The target is a bacterial cupin type-2 domain-containing protein.

Target sequence: MSIRDNGPEPNAFDIEAATKANTTYRTVAWTGRYLQVTLMSIPVGSSIGLEVHPETDQFLRIDAGQGTFRVGPSEDDLTDTDVGDGWSIQVPAGHWHDVVNTGDEPLQLYAVYAPSHHAQGKVHETAEDAERDEESGGDEPPEWTVQPG

Starting binder sequence: EYFEYYKDEFTEEELKIAEIVYEFYKKLLKKVRKSGNAYLYERVKKSFRRYMKAFLEFLKEKKKKQ

All structures and binding changes described here are computed predictions, not measurements.

## Design 1: position 42

Q: What happens on changing the binder's glutamate 42 to tyrosine, in helix 3?

A: The design underperforms the starting binder in silico. Glu42 rests against target Pro54 and lies near the like-charged target Glu51. Tyrosine removes that charge, but the complex can no longer be modelled with confidence, perhaps because the ring is too bulky here.

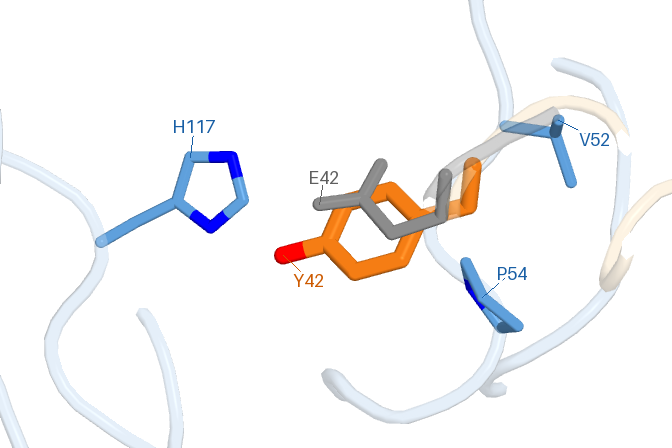
Glutamate 42 to tyrosine near target Val52, Pro54 and His117, with the old side chain gray, the new one orange and target residues blue. Each close-up shows one of several predicted models, with close polar atoms joined by dashes; a bond that most other predictions lack is treated as absent in the text.

## Design 2: positions 5 and 49

Q: How does the binder fare with tyrosine 5 to proline in helix 1 and arginine 49 to alanine in helix 3?

A: It outperforms the starting binder in silico, and both substitutions are kept. Pro5 lies against target Arg132, as the tyrosine did. Ala49 gives up salt bridges to target Glu134 and Glu140 and only grazes the surface, while binder Lys45 now pairs with Glu134. A small residue may let helix 3 settle better, though neither substitution is tested alone.

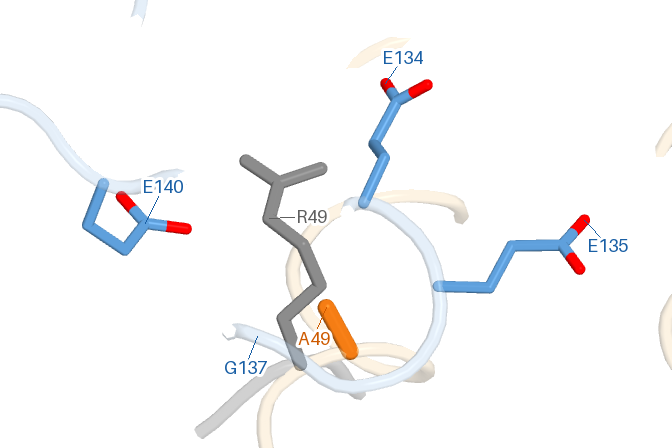
Arginine 49 to alanine, with target Glu134, Glu135, Gly137 and Glu140.

## Design 3: position 52

Q: What does methionine 52 to leucine do in helix 3?

A: In silico, it underperforms the best design so far. Met52 touches target Glu135 and Ser136, whereas leucine reaches only Ser136. Binder Tyr2 and Phe48 also lose their packing against Glu135, suggesting that flexible methionine fits better than a branched side chain.

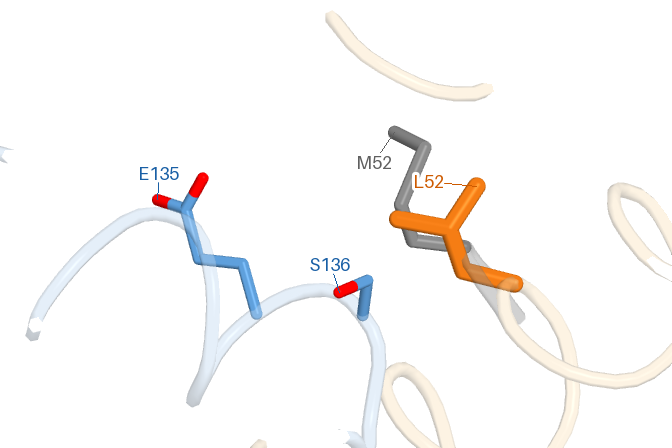
Methionine 52 to leucine, with target Glu135 and Ser136.

## Design 4: position 6

Q: What about tyrosine 6 to phenylalanine, in helix 1?

A: The design ties in silico with the best design so far, so Tyr6 stays. The tyrosine only brushes target Ser136, while phenylalanine leans on target Arg132. The hydroxyl appears to matter little.

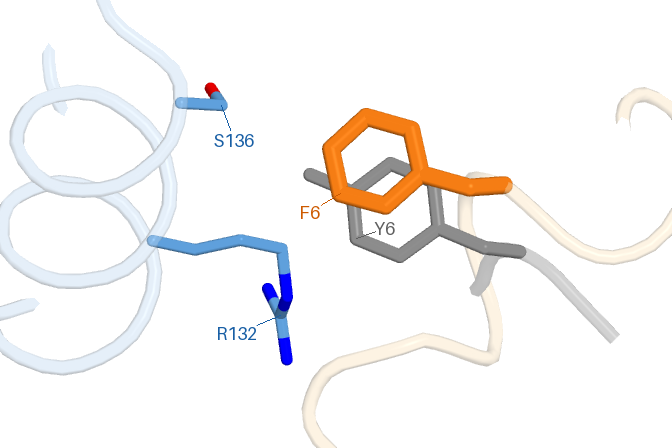
Tyrosine 6 to phenylalanine, with target Arg132 and Ser136.

## Design 5: positions 6 and 36

Q: What follows from tyrosine 6 to serine together with glycine 36 to glutamine, in the loop between helices 2 and 3?

A: The pair underperforms the best design so far by a wide margin in silico, and its placement on the target is uncertain. Serine removes the ring at position 6. Gly36 makes a backbone hydrogen bond to target Trp96, and a side chain could disturb that turn. Either change might be responsible.

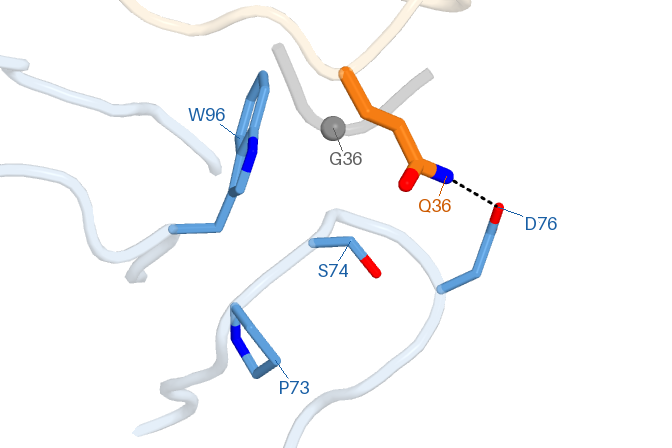
Glycine 36 to glutamine, with target Pro73, Ser74, Asp76 and Trp96.

## Design 6: positions 22 and 60

Q: How do tyrosine 22 to arginine in helix 2 and lysine 60 to arginine in helix 3 fare?

A: Together they outperform the best design so far in silico, and both carry forward. Tyr22 hydrogen-bonds to target Glu135, while Arg22 forms salt bridges with both Glu131 and Glu135. Binder Tyr2 also gains contacts along that acidic target helix. Neither residue at position 60 touches the target steadily, so Arg22 is the likelier contributor, although it is not isolated.

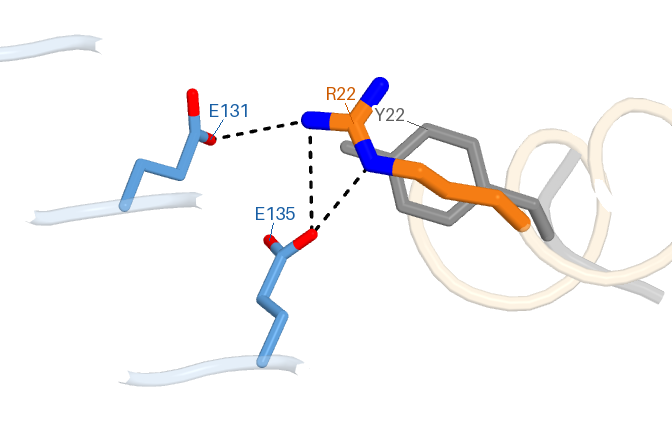
Tyrosine 22 to arginine, with target Glu131 and Glu135.

## Design 7: position 6

Q: What is the effect of tyrosine 6 to threonine?

A: This design underperforms the best design so far in silico. Tyr6 by now lies against target Arg132, and threonine makes no lasting contact. Binder Phe3 gains packing there, but Tyr2 loses backbone hydrogen bonds to target Glu128 and Arg132. Since phenylalanine is tolerated, the ring seems to be the useful feature.

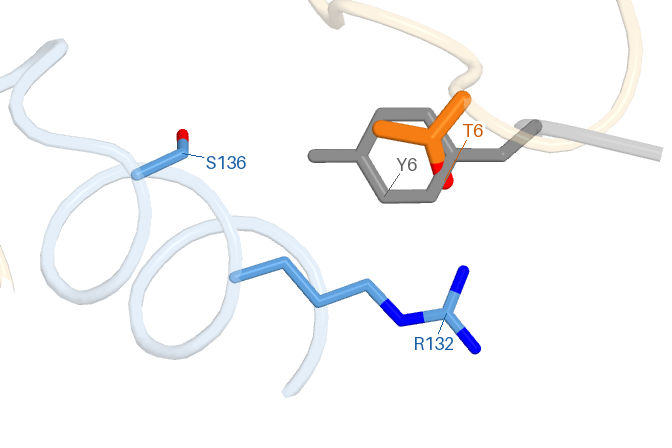
Tyrosine 6 to threonine, with target Arg132 and Ser136.

## Design 8: positions 42 and 48

Q: What comes of glutamate 42 to lysine with phenylalanine 48 to leucine, both in helix 3?

A: In silico, the result greatly underperforms the best design so far. Lys42 keeps the contact with target Pro54 and adds a salt bridge to target Glu55. Leu48 still touches target Glu135, but binder Tyr25 no longer does. Losing the phenylalanine ring may loosen this cluster, though the two effects cannot be separated.

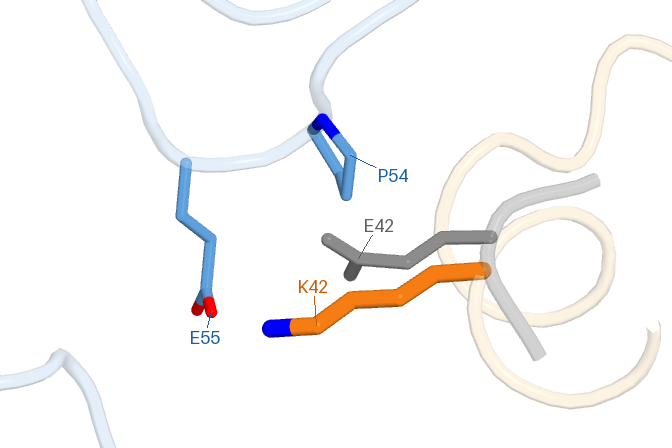
Glutamate 42 to lysine, with target Pro54 and Glu55.

## Design 9: position 33

Q: How does arginine 33 to glutamine, in helix 2, compare?

A: It outperforms the best design so far in silico and is retained. Arg33 lies against target Glu75 and Trp96, but no longer makes its original salt bridges. Gln33 keeps the Trp96 contact, hydrogen-bonds to Glu75 and adds packing against target Leu50. A shorter, neutral side chain seems to suit this partly hydrophobic spot.

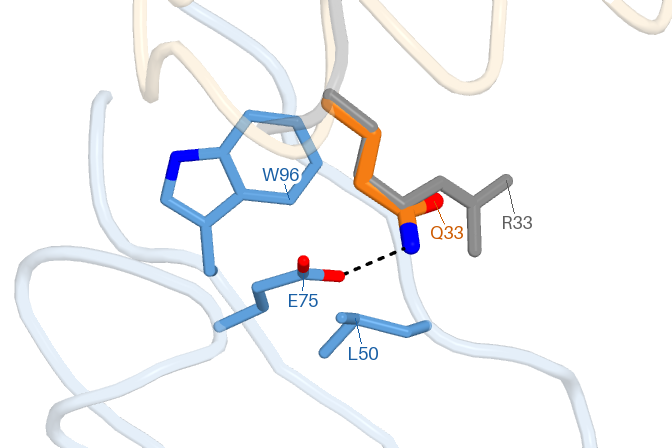
Arginine 33 to glutamine, with target Leu50, Glu75 and Trp96.

## Design 10: position 41

Q: What happens with tyrosine 41 to glutamate, in helix 3?

A: It heavily underperforms the best design so far in silico. Tyr41 sits against target Glu51, Val52 and Trp96, and with glutamate no reliable binding arrangement emerges. The substitution removes a broad ring and would put a negative charge near Glu51, both plausible costs.

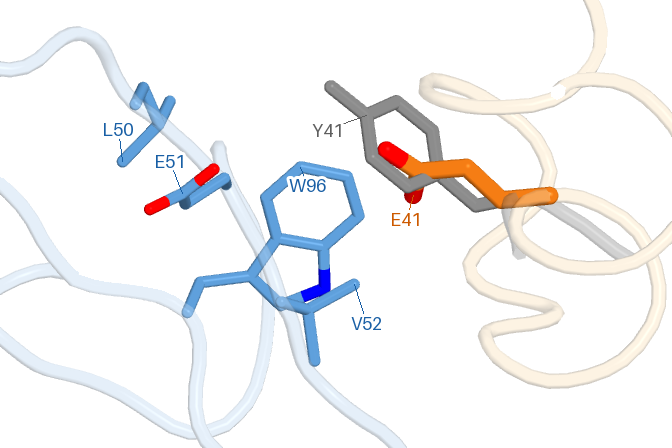
Tyrosine 41 to glutamate, with target Leu50, Glu51, Val52 and Trp96.

## Design 11: positions 25 and 49

Q: Where do tyrosine 25 to phenylalanine in helix 2 and alanine 49 to glutamine leave the binder?

A: It underperforms the best design so far in silico, and the gap is large. Phe25 loses the tyrosine's contact with target Glu135. Gln49 touches Glu135, as alanine does, and adds a hydrogen bond to the backbone of target Glu134, while binder Tyr2 loses its hydrogen bond to Glu135. The missing hydroxyl or the extra bulk could be the cause.

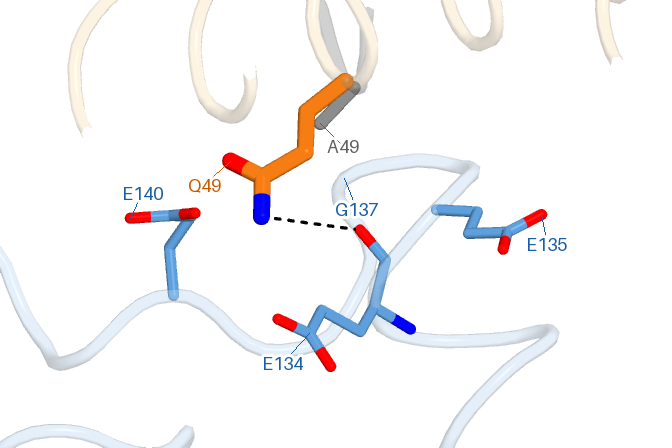
Alanine 49 to glutamine, with target Glu134, Glu135, Gly137 and Glu140.

## Design 12: position 1

Q: What does glutamate 1 to arginine do at the binder's N-terminus?

A: It performs about level with the best design so far in silico and is not kept. Glu1 hardly reaches the target, whereas Arg1 forms a salt bridge with target Glu128. Binder Tyr2 loses contacts with target Glu128 and Glu131, which may cancel the gain.

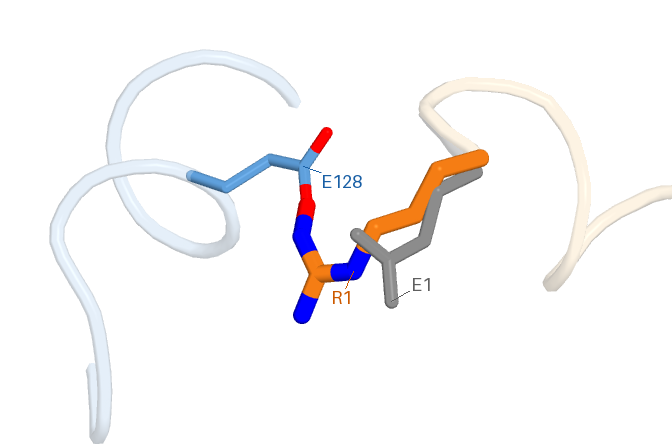
Glutamate 1 to arginine, with target Glu128.

## Design 13: position 41

Q: What is the result of tyrosine 41 to methionine?

A: Against the best design so far, it underperforms sharply in silico. Methionine still meets target Val52 and Trp96 but misses Glu51. Binder Gly36 loses its hydrogen bond to Trp96, and binder Lys45 its salt bridge to target Glu134. Hydrophobicity alone seems insufficient, and the flat ring may position its neighbours.

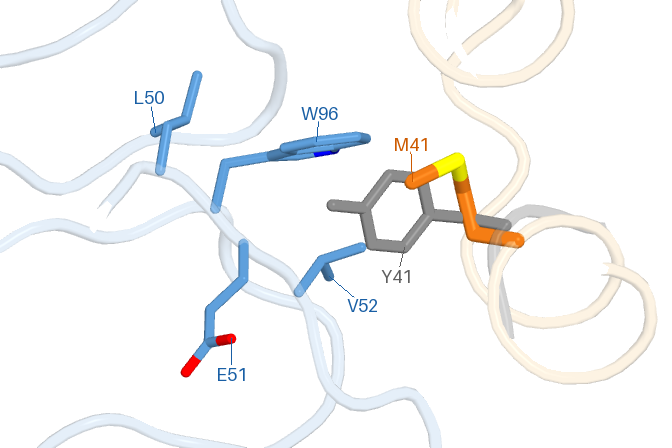
Tyrosine 41 to methionine, with target Leu50, Glu51, Val52 and Trp96.

## Design 14: position 46

Q: How does lysine 46 to glutamate, in helix 3, turn out?

A: The design underperforms the best design so far by a long way in silico. Lys46 only skims target Glu140, and glutamate has no stable contact. Binder Tyr39 loses a hydrogen bond to target Glu55, and Ala49 its contact with target Glu135. Repulsion from the acidic surface probably explains why so peripheral a position matters.

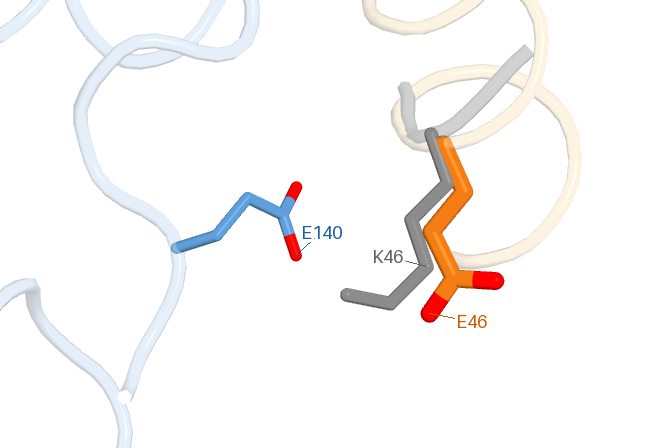
Lysine 46 to glutamate, with target Glu140.

## Design 15: positions 1 and 25

Q: What about glutamate 1 to proline plus tyrosine 25 to methionine?

A: In silico, the combination severely underperforms the best design so far. Pro1, like glutamate, just brushes target Glu128 and Arg132. Met25 loses the contact with target Glu135, and binder Tyr41 leaves target Glu51. As in design 11, suspicion falls on replacing Tyr25, but neither design isolates it.

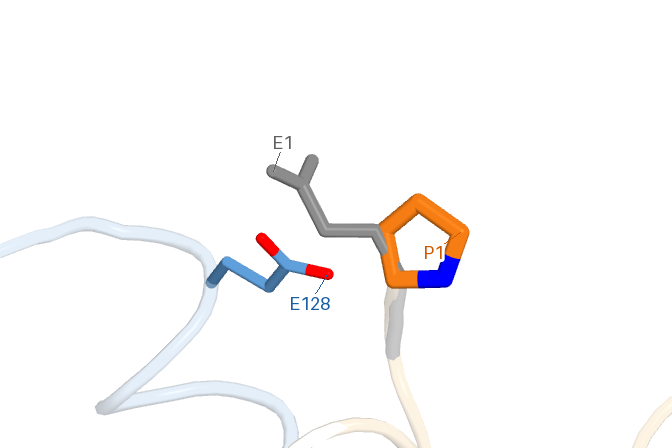
Glutamate 1 to proline, with target Glu128.

## Design 16: position 51

Q: What follows from changing the binder's tyrosine 51 to tryptophan, in helix 3?

A: The design outperforms the best design so far in silico, so Trp51 is adopted. Neither ring touches the target consistently, and the contacts do not explain the gain. Better packing within the binder is one possibility.

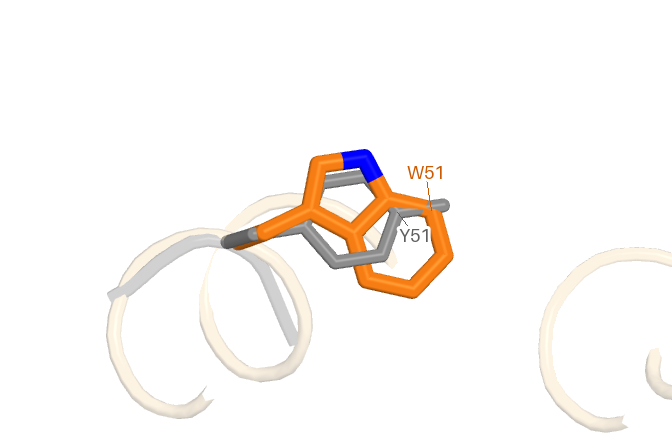
Tyrosine 51 to tryptophan, with no target residue close enough to be drawn.

## Design 17: positions 41 and 49

Q: How does the binder fare with tyrosine 41 to glutamine and alanine 49 to arginine?

A: It strongly underperforms the best design so far in silico, with no dependable docking. Glutamine removes the ring that meets target Glu51, Val52 and Trp96, and arginine replaces the small residue beside target Glu135. Designs 10 and 13 suggest that losing Tyr41 could suffice, but Arg49 may contribute.

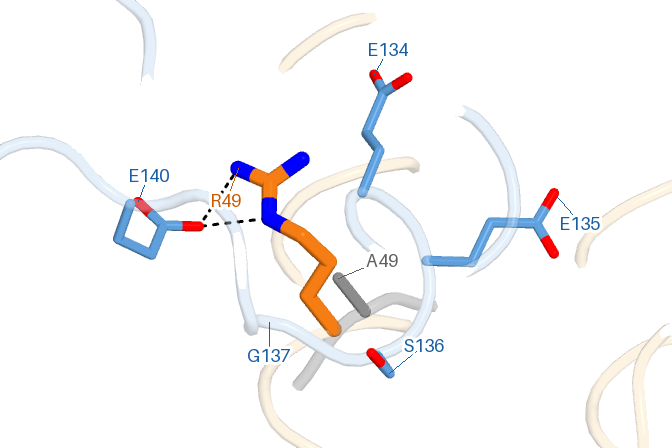
Alanine 49 to arginine, with target Glu134, Glu135, Ser136, Gly137 and Glu140.

## What the target wants

Design 16 is the overall best, carrying Pro5, Arg22, Gln33, Ala49, Trp51 and Arg60. It far outperforms the starting binder in silico, and its interface is predicted with confidence.

Final binder sequence: EYFEPYKDEFTEEELKIAEIVREFYKKLLKKVQKSGNAYLYERVKKSFARWMKAFLEFLREKKKKQ

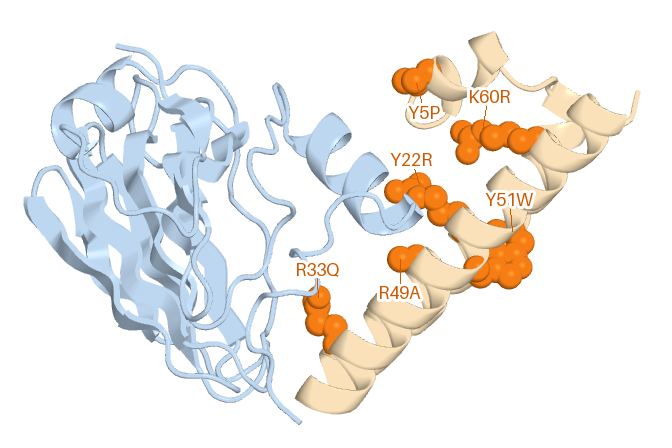
The final complex, with the target pale blue, the binder pale orange and side chains that differ from the start as orange spheres.

The predictions favor a binder that covers two patches. At the target's acidic helix and the loop after it, they favor positive side chains: binder Arg22 and Lys26 for target Glu131 and Glu135, Lys45 for Glu134, and Lys46 for Glu140. Binder Tyr2, Tyr25, Phe48, small Ala49 and flexible Met52 gather around target Glu135, while Pro5 and an aromatic ring at position 6 meet target Arg132.

At the patch around target Leu50, Val52, Pro54 and Trp96, shape seems to matter most. The predictions favor tyrosine at binder position 41 and neutral glutamine at 33, with Gly36 bonding to target Trp96 and Ala38, Tyr39 and Glu42 resting on target Pro54.

They disfavor replacing binder Tyr41, placing a negative charge at 46, or using tyrosine at 42, leucine at 52 or threonine at 6. Changes to binder Tyr25, Gly36 and Phe48 also look risky, though these are tested only in pairs. An added salt bridge does not by itself ensure better predicted binding, especially when neighbouring contacts are lost.